How do you hold a surface that carries both charges side by side? That is the problem posed by this target, the VRR-NUC domain-containing protein from Bacillota. The site is built largely from helices, where arginines and lysines sit among glutamates and aspartates, with small oily patches between them. A side chain that suits one neighbor may repel the next.

The binder is an antibody Fv. Its residues carry the prefix H: for the heavy chain or L: for the light chain, and residues without a prefix belong to the target. Numbering simply runs along each chain. All structures and all effects on binding described here are computed by a prediction model, not measured in a laboratory.

Target sequence: MLEKDIEARLVRKVRELGGKAYKFESPGTLGVPDRLVCMPEGTAVFVELKAPGKTPRPNQLHRHQELRALGFPVFGCVDSLEAVDAFIGWLDLFCQINSAILSATLELYQDYQEMLDNAV

Starting design: VH: EVQLVESGAEVKKPGSSVKVSCMASGGTFGDYAFSWVRQAPGQGLEWMGGIITDTGITNYAQKFQGRVTITADASTSTVYMELSSLRSEDTAVYYCARYNYPDSVDDDFELTVVWGQGTTVTVSS VL: QSALTQPASLSGSPGQSITISCSGSSSDVRDFIDISWYQQHPGKAPKLIIYDDSKRPSGVSDRLSGSKSGTTASLTISGLQAEDEADYYCSSGPPGRGQVFGGGTKLTVL

Co-folded model of the target and the binder:
Amino acid sequence: MLEKDIEARLVRKVRELGGKAYKFESPGTLGVPDRLVCMPEGTAVFVELKAPGKTPRPNQLHRHQELRALGFPVFGCVDSLEAVDAFIGWLDLFCQINSAILSATLELYQDYQEMLDNAV
Amino acid sequence: EVQLVESGAEVKKPGSSVKVSCMASGGTFGDYAFSWVRQAPGQGLEWMGGIITDTGITNYAQKFQGRVTITADASTSTVYMELSSLRSEDTAVYYCARYNYPDSVDDDFELTVVWGQGTTVTVSS
Amino acid sequence: QSALTQPASLSGSPGQSITISCSGSSSDVRDFIDISWYQQHPGKAPKLIIYDDSKRPSGVSDRLSGSKSGTTASLTISGLQAEDEADYYCSSGPPGRGQVFGGGTKLTVL
């Protein structure tokens, strides 16, 4: 099984959920993850794909740590079809949580707007 | 060549349930996105919900949340839609559709879709 | 979550070009992704004619084209023919996870 086979499944499964798994490149910066997964709920997740049994290189691990420190989820070693399916299950749940937070935030903002409009 | 064969027409009383089947024949059941779409007489298309058969991920339109259940049985290559607490406004043709997203690492892919023939459900007469 | 608005009906003459619009209800583009178009002749199941905003499945005439800008999508049919007389629906979102249809446009070819 090749890394491309695992990558192709990731891309397909993200499309099935309505997202985009963009190839991620950063010219001048080594070790960035392979894919940036963007979901309609405003979720962005980095994914590093590997052939089975392979692990991230040291510069990749460093970049994964930097991205996590900035607050982004990073799946740093997706190396099997089972790992893709586990990621997709996590992604679906995470998107549901983000959607609920956004709805609550917008409701709070609307309540604040109404309070301002009703103030004399 | 894959065909989707839906179960036969149903006449139901208000308050009952209906379970429509959608059997994939001539191909594999596989890892596909299935959707259920209904159309009341003289009305437009209305998405009810869907299932991704490999992961079992299901989602339902908010309008049907709590009344609709979509399931899949890989051993019989069949997807089901069950709608409970039927009302006269649930009278419609119910379609299933299978969406095949191919494995591809780029945007140069071809989505293929197969539709069932539709199942007429009539509530109360 | 947002409704998709289509004109209820349009008409055109054979050989004409016509454009069917599909608009999201607000400026929130998050509910206006993966625009698809479906053609439905009377008594038939819908047929996918455009997906992923502008892609055409095999076997769909190149007279049909889709485009999207902001929260408005367009289906353009050039060189109208009698066979184009049908109902047309736009949709957004993935059909397995969360799809919304527009209200439909009845296209008449006079």
């Amino acid at each position: 099984m090749l890394e491309k086979d695992i990558e192709a499944r990731l891309v397909r499964k993200v499309r099935e959920l309505g997202g985009k798994a963009y190839k991620f490149e950063s010219p001048g910066t080594l070790g960035v993850p392979d894919r940036l997964v963007c979901m309609p709920e405003g979720t962005a997740v980095f994914v590093e794909l590997k052939a089975p049994g392979k692990t991230p290189r040291p510069n990749q691990l460093h970049r994964h740590q930097e991205l996590r420190a900035l607050g982004f989820p990073v799946f740093g070693c997706v190396d099997s079809l089972e790992a893709v399916d586990a990621f997709i299950g996590w992604l679906d749940l995470f998107c549901q949580i983000n959607s609920a937070i956004l709805s609550a935030t917008l409701e709070l903002y609307q309540d604040y707007q109404e309070m301002l409009d009703n103030a004399v | 060549e894959v065909q989707l064969v839906e179960s036969g027409a149903e006449v139901k009383k208000p308050g009952s349930s209906v379970k429509v089947s959608c059997m994939a024949s001539g191909g594999t059941f596989g890892d596909y996105a299935f959707s259920w779409v209904r159309q009341a007489p003289g009305q437009g298309l209305e998405w009810m919900g869907g299932i991704i058969t490999d992961t079992g991920i299901t989602n339902y339109a908010q309008k049907f949340q709590g009344r609709v259940t979509i399931t899949a049985d890989a051993s019989t290559s069949t997807v089901y839609m069950e709608l409970s607490s039927l009302r006269s406004e649930d009278t419609a043709v119910y379609y299933c559709a299978r969406y095949n997203y191919p494995d591809s690492v780029d945007d140069d892919f071809e989505l293929t879709v197969v539709w069932g023939q539709g199942t007429t459900v009539t509530v109360s007469s | 979550q947002s409704a998709l608005t289509q004109p209820a009906s349009l008409s055109g003459s054979p050989g004409q070009s016509i454009t069917i619009s599909c608009s999201g209800s607000s400026s929130d583009v998050r509910d206006f992704i993966d625009i698809s178009w479906y053609q439905q002749h009377p008594g038939k199941a819908p047929k996918l004619i455009i997906y992923d905003d502008s892609k055409r499945p095999s076997g769909v005439s190149d007279r049909l084209s889709g485009s999207k800008s902001g929260t408005t999508a367009s289906l353009t049919i050039s060189g109208l023919q009698a066979e184009d007389e049908a109902d047309y629906y736009c949709s957004s979102g993935p059909p397995g996870r969360g799809q919304v249809f527009g209200g439909g446009t009845k296209l008449t070819v006079l």

The starting design is the first parent. Each new design alters the current parent, and replaces it only if predicted to bind better.

What happens when H:I57F in CDR-H2 is combined with H:S104F and H:F109V in CDR-H3, making two side chains bigger and one smaller? The design I57F/S104F/F109V is predicted to weaken binding greatly, so the parent stays. There, H:Ile57 rests against Asp92, H:Ser104 only grazes Ala8 and Val11, and H:Phe109 lies against Arg15. The model finds no dependable placement for the new design, so its contacts cannot be read. The added bulk may fit poorly, but no one change can be singled out.

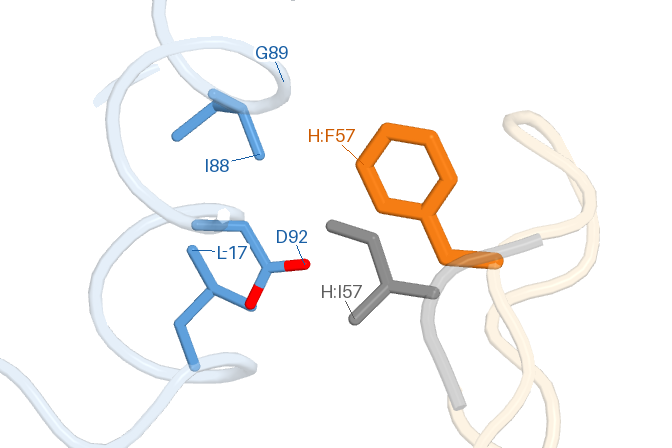
Close-up of H:I57F, with the old side chain in gray, the new one in orange and the target's Leu17, Ile88, Gly89 and Asp92 in blue. In every panel, a dashed line is a polar contact in that particular model; the discussion ignores those that don't recur across predictions.

Now turn to the light chain. Can it do without two charged side chains, through L:D34G in CDR-L1 and L:R97L in CDR-L3? The pair D34G/R97L is predicted to weaken binding by a large margin, and the parent is kept. L:Asp34 forms a salt bridge with Lys20. L:Arg97 does more: it pairs with Glu41 and Asp92, packs on Leu17 and hydrogen-bonds to that residue's backbone. Neither replacement can form a salt bridge, which probably matters, though the pose is again too uncertain to divide the blame.

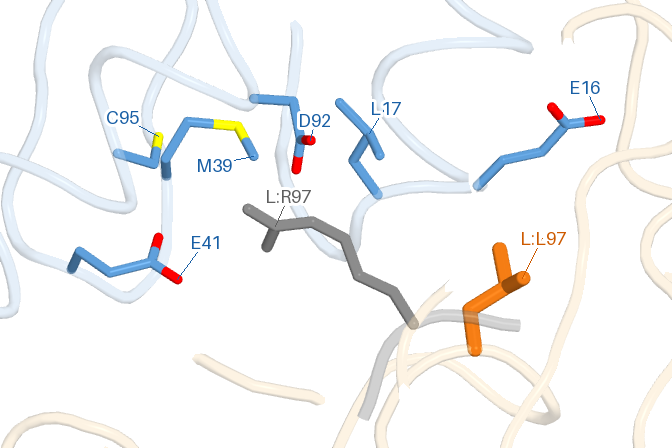
Close-up of L:R97L, laid onto the earlier design's pose, with the target's Glu16, Leu17, Met39, Glu41, Asp92 and Cys95.

Does an acid in the middle of CDR-H3 need its charge? Consider H:D103Q, which keeps a polar side chain of similar size. Binding is predicted to stay about the same, and the parent is unchanged. H:Asp103 packs on Ala8 and Arg12 and forms a salt bridge with Arg12; H:Gln103 keeps only the packing on Arg12. Elsewhere, H:Asp107 loses its salt bridge with Arg15, while L:Asp52 swaps Lys20 for Arg15. Perhaps the glutamine's polarity is enough beside an arginine, with those shifts roughly balancing out.

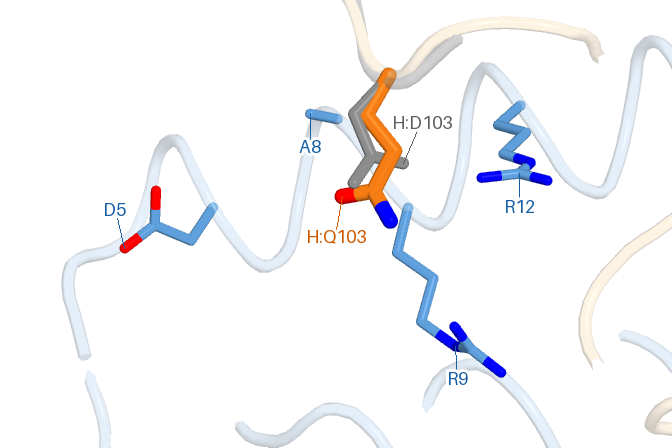
Close-up of H:D103Q, with the target's Asp5, Ala8, Arg9 and Arg12.

How much can a single methyl group do? The change H:S104T in CDR-H3 adds just that. This design is predicted to strengthen binding, and it becomes the new parent. H:Ser104 merely brushes Ala8 and Val11, whereas the backbone of H:Thr104 hydrogen-bonds to Arg15. Around it, H:Asp103 gains a salt bridge with Arg9 as H:Asp54 gives one up, and H:Val105 moves off Ala8. The new backbone bond plausibly helps, but it is one shift among several.

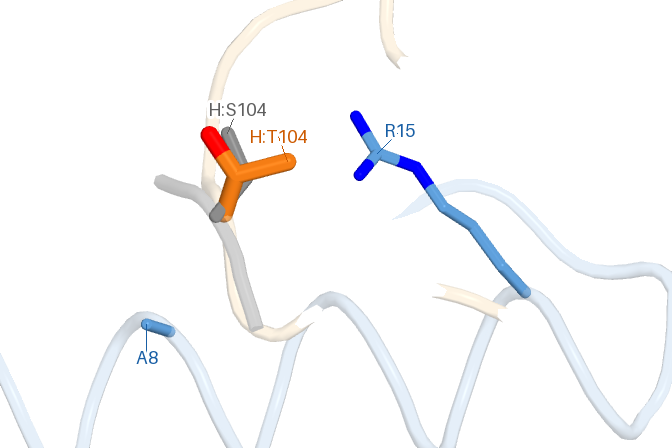
Close-up of H:S104T, with the target's Ala8 and Arg15.

Next, what should we expect from H:Y32R in CDR-H1 together with H:T55I in CDR-H2, one adding charge and the other removing polarity? Together, Y32R/T55I is predicted to strengthen binding, and the parent now carries both. H:Thr55 has only slight contact with Lys13 and Asp85, while H:Ile55 packs on Asp85 and Ile88. An oily side chain probably suits Ile88. H:Arg32 is harder to explain, since it replaces a light touch on Arg12 and Glu16 with a like charge near Arg12. The changes were not separated, so the gain belongs to the pair.

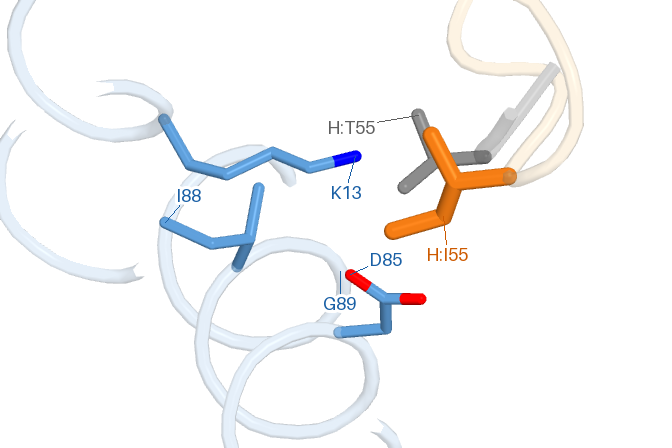
Close-up of H:T55I, with the target's Lys13, Asp85, Ile88 and Gly89.

Would another oily shape serve as well at position 55, and is the ring at 109 needed? The design H:I55L/H:F109A, in CDR-H2 and CDR-H3, tests both at once. It is predicted to weaken binding, and the parent stands. H:Leu55 still packs on Asp85 and Ile88, just as isoleucine does. H:Ala109, however, scarcely reaches Arg15, where H:Phe109 packs, and the backbone bond from H:Thr104 to Arg15 disappears too. Lost bulk beside Arg15 is a likely reason, though leucine's part is not isolated.

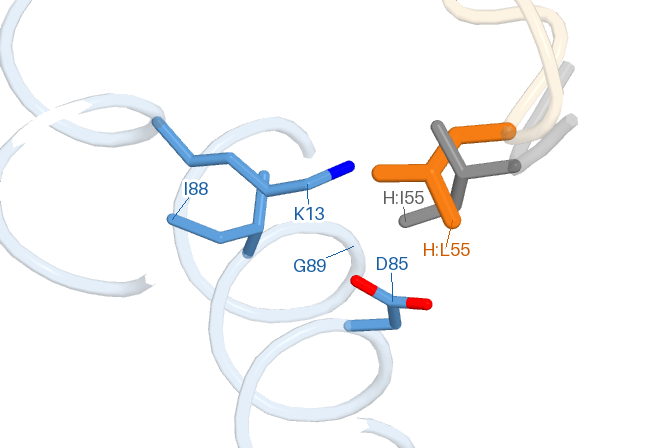
Close-up of H:I55L, with the target's Lys13, Asp85, Ile88 and Gly89.

Is a longer acid as good as a shorter one? Take H:D31E in CDR-H1, joined by H:I55S in CDR-H2. Binding is predicted to weaken greatly with D31E/I55S, and the parent remains. H:Asp31 forms salt bridges with Arg9, Arg12 and Lys13, and its backbone hydrogen-bonds to Arg12. H:Glu31 keeps all of this except the link to Lys13. H:Ser55 loses steady contact with the target altogether, giving up the packing on Asp85 and Ile88. A small polar side chain probably suits that oily spot badly, but the glutamate may contribute as well.

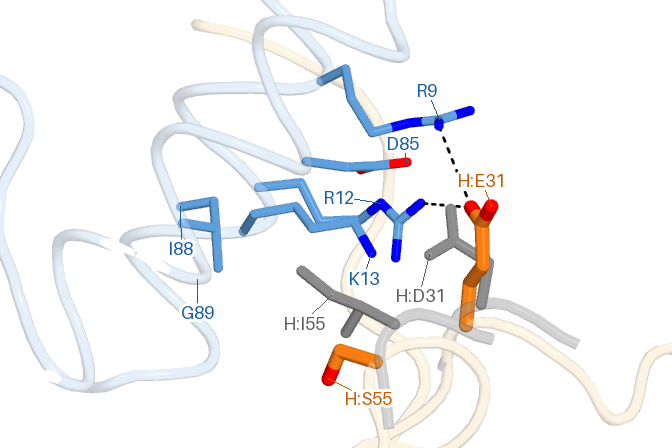
Close-up of H:D31E and H:I55S, with the target's Arg9, Arg12, Lys13, Asp85, Ile88 and Gly89.

What if a charge is reversed? Here H:D54K in CDR-H2 comes with L:S27G and L:D34N in CDR-L1. The design D54K/S27G/D34N is predicted to strengthen binding, and all three changes pass into the new parent. H:Asp54 has no steady contact in the old parent, while H:Lys54 forms a salt bridge with Asp85. L:Asn34 loses the salt bridge with Lys20 and only grazes Gly18; L:Gly27 gives up a faint touch on Gln110. Opposite charges meeting at Asp85 are the likeliest benefit, but the three changes arrive together.

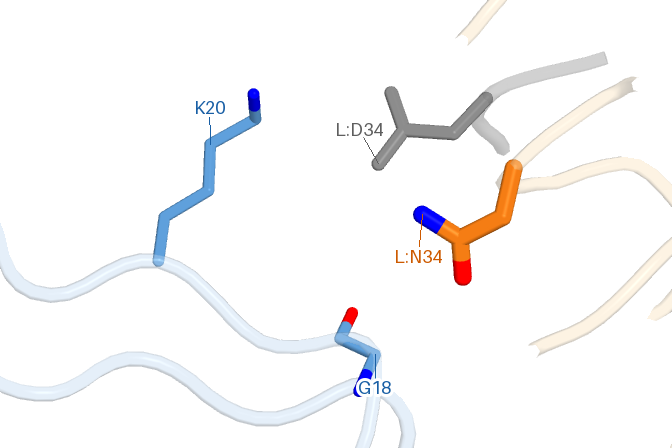
Close-up of L:D34N, with the target's Gly18 and Lys20.

Arg15 is basic, so would an acid serve better than a ring beside it? Try H:F109D in CDR-H3 with L:D52L in CDR-L2. The answer for F109D/D52L is that it is predicted to weaken binding, leaving the parent in place. H:Asp109 does form a salt bridge with Arg15 and still packs on it. L:Leu52 loses what was only a slight touch on Lys20. Meanwhile H:Ile55 comes away from Ile88, and H:Tyr101 from Arg12. The new charge seems not to make up for the missing aromatic bulk, although L:D52L may share the cost.

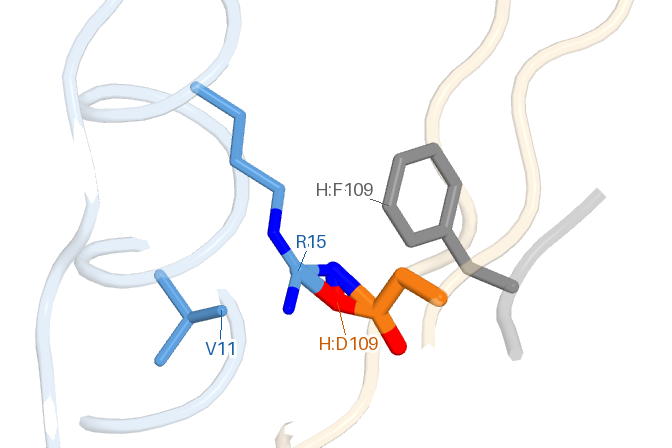
Close-up of H:F109D, with the target's Val11 and Arg15.

Return to position 103, now with an oily side chain: what does H:D103L do in CDR-H3? Alone, this change is predicted to weaken binding greatly, and the parent is retained. H:Leu103 packs on Ala8, Arg9 and Arg12 exactly as H:Asp103 does, but the salt bridges with both arginines are gone. H:Lys54 also loses its partner Asp85 and ends up near Arg9. Glutamine, equally uncharged, was tolerated here in an earlier parent, so the trouble may be a nonpolar side chain among arginines rather than lost charge alone.

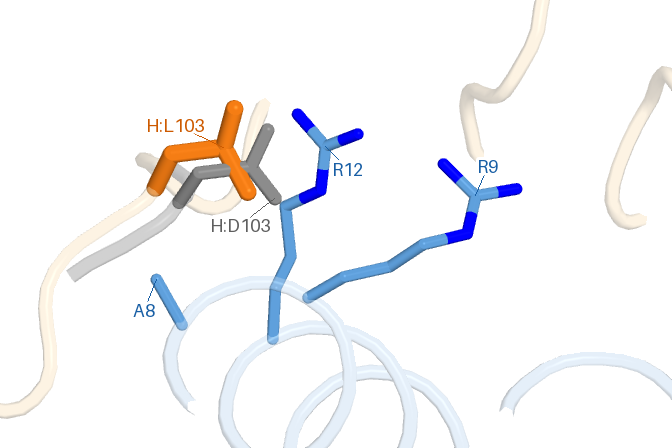
Close-up of H:D103L, with the target's Ala8, Arg9 and Arg12.

Would an acid do better than threonine at the neighboring position? The change is H:T104D, again in CDR-H3. It is predicted to make little difference to binding, so the parent does not change. The backbone of H:Asp104 hydrogen-bonds to Arg15, as that of H:Thr104 does. H:Val105 gains packing on Ala8, but H:Asp107 loses its salt bridge with Arg15. Since the backbone contact survives, a similar result is perhaps unsurprising.

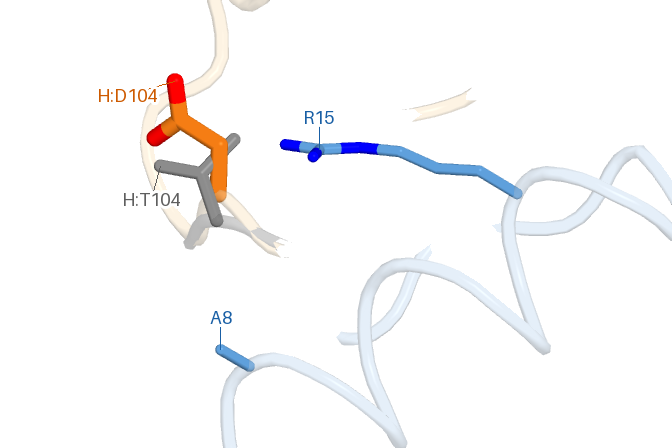
Close-up of H:T104D, with the target's Ala8 and Arg15.

Now combine H:D31E in CDR-H1, H:N59Q in CDR-H2 and L:R97G in CDR-L3. Can the interface absorb all three? The design D31E/N59Q/R97G is predicted to weaken binding greatly, and the parent holds. H:Glu31 again loses Lys13 while keeping Arg9 and Arg12. H:Gln59 makes only faint contact, as H:Asn59 does. L:Gly97 gives up the salt bridges with Glu41 and Asp92 and every contact with Leu17, from which L:Pro94 also withdraws. Losing the arginine's charge and reach is the most visible damage, but the design does not isolate it.

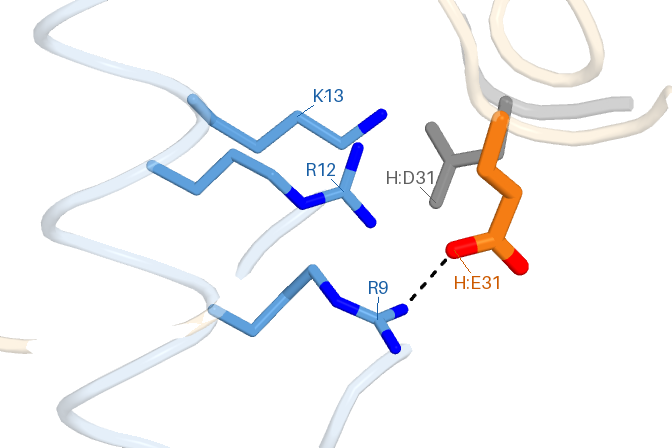
Close-up of H:D31E, with the target's Arg9, Arg12 and Lys13.

What if two positions go back to their original residues, H:R32Y in CDR-H1 and H:T104S in CDR-H3? The reversal R32Y/T104S is predicted to weaken binding, and the parent keeps its arginine and threonine. H:Tyr32 just touches Arg12. H:Ser104 returns to grazing Ala8 and Val11 without the backbone bond to Arg15, and H:Val105 loses its own backbone bond there. Weaker hold on Arg15 may explain the loss; what H:Arg32 adds remains unclear.

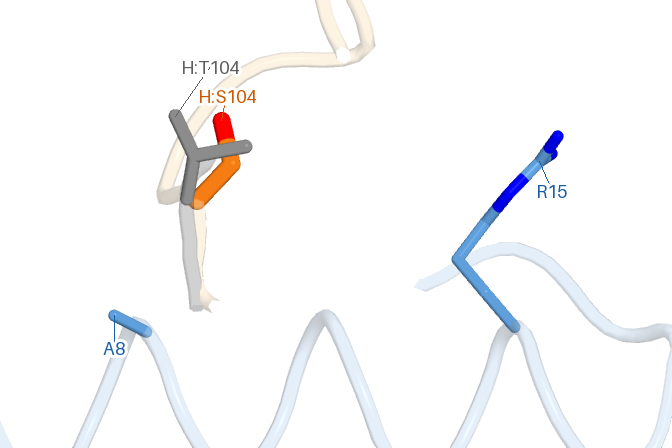
Close-up of H:T104S, with the target's Ala8 and Arg15.

Could a ring stand in for the light chain's arginine? Pair L:R97Y in CDR-L3 with H:T104V in CDR-H3. The design T104V/R97Y is predicted to weaken binding greatly, and the parent is untouched. It gets no trustworthy pose, so only the old contacts can guide us: the backbone bond at H:Thr104 to Arg15, and L:Arg97's hold on Leu17, Glu41 and Asp92. Tyrosine lacks the positive charge those acids can pair with, a probable handicap, yet valine's share is unknown.

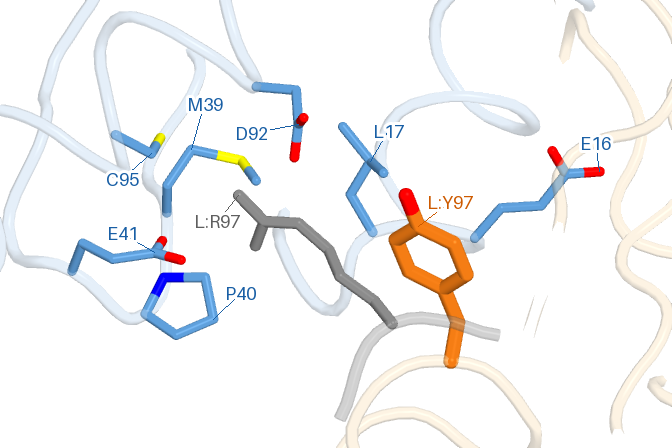
Close-up of L:R97Y, laid onto the earlier design's pose, with the target's Glu16, Leu17, Met39, Pro40, Glu41, Asp92 and Cys95.

Do larger aromatic side chains help at the edges of the contact? Consider H:D106Y in CDR-H3 with L:P94F in CDR-L3. Binding is predicted to weaken with D106Y/P94F, and the parent stays. The backbone of H:Tyr106 keeps the hydrogen bond to Arg15 that H:Asp106 makes. L:Phe94 still packs on Gly18 but loses Leu17, while H:Thr104 and H:Val105 both lose their backbone bonds to Arg15. The extra bulk may disturb the fit, though either change could be responsible.

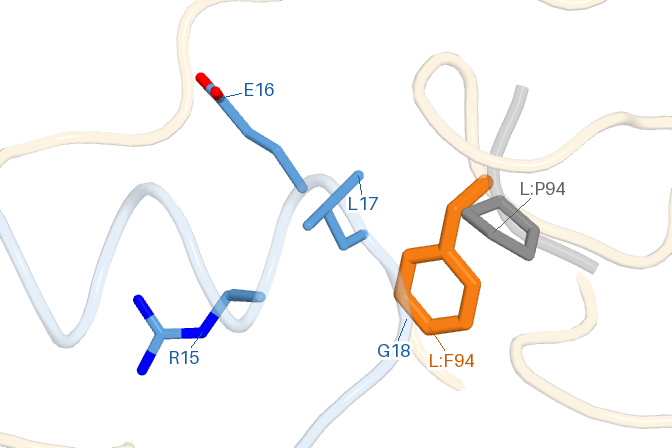
Close-up of L:P94F, with the target's Arg15, Glu16, Leu17 and Gly18.

The best design overall is therefore the parent carrying H:Y32R, H:D54K, H:T55I, H:S104T, L:S27G and L:D34N. It is predicted to bind far more strongly than the starting design.

Best design: VH: EVQLVESGAEVKKPGSSVKVSCMASGGTFGDRAFSWVRQAPGQGLEWMGGIITKIGITNYAQKFQGRVTITADASTSTVYMELSSLRSEDTAVYYCARYNYPDTVDDDFELTVVWGQGTTVTVSS VL: QSALTQPASLSGSPGQSITISCSGSSGDVRDFINISWYQQHPGKAPKLIIYDDSKRPSGVSDRLSGSKSGTTASLTISGLQAEDEADYYCSSGPPGRGQVFGGGTKLTVL

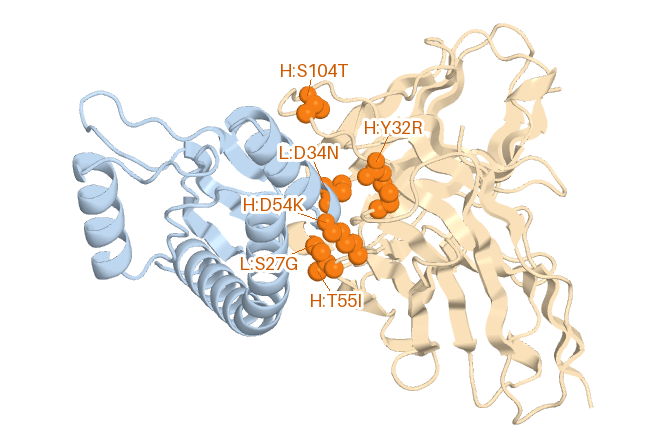
The whole final complex, with the target in pale blue, the binder in pale orange and the side chains that differ from the start as orange spheres.

So what does this target want from a binder? The predictions favor matching each patch of its surface in kind. Against the basic stretch of Arg9, Arg12 and Lys13, they favor aspartate at H:31; glutamate appears only in combined designs, both much weaker. At H:103 they favor a polar side chain, with aspartate and glutamine about level in an early parent and leucine, tested alone, far worse in a later one.

Around Arg15, the predictions favor phenylalanine at H:109. Valine, alanine and aspartate all appear in weaker designs, though never alone. At H:104, threonine beats serine and aspartate roughly equals threonine, while phenylalanine and valine occur only in much weaker combinations. Keeping the loop's backbone bonds to Arg15 looks worthwhile.

Near Asp85 and Ile88, lysine at H:54 and an oily side chain at H:55 look well matched, while serine at H:55 is best avoided. On the light chain, L:Arg97 appears central: leucine, glycine and tyrosine all accompany large predicted losses, always alongside other changes. L:34 seems more forgiving, since asparagine is accepted within an improved design. Finally, be wary of extra bulk at H:57 and L:94, remembering that neither was tested alone.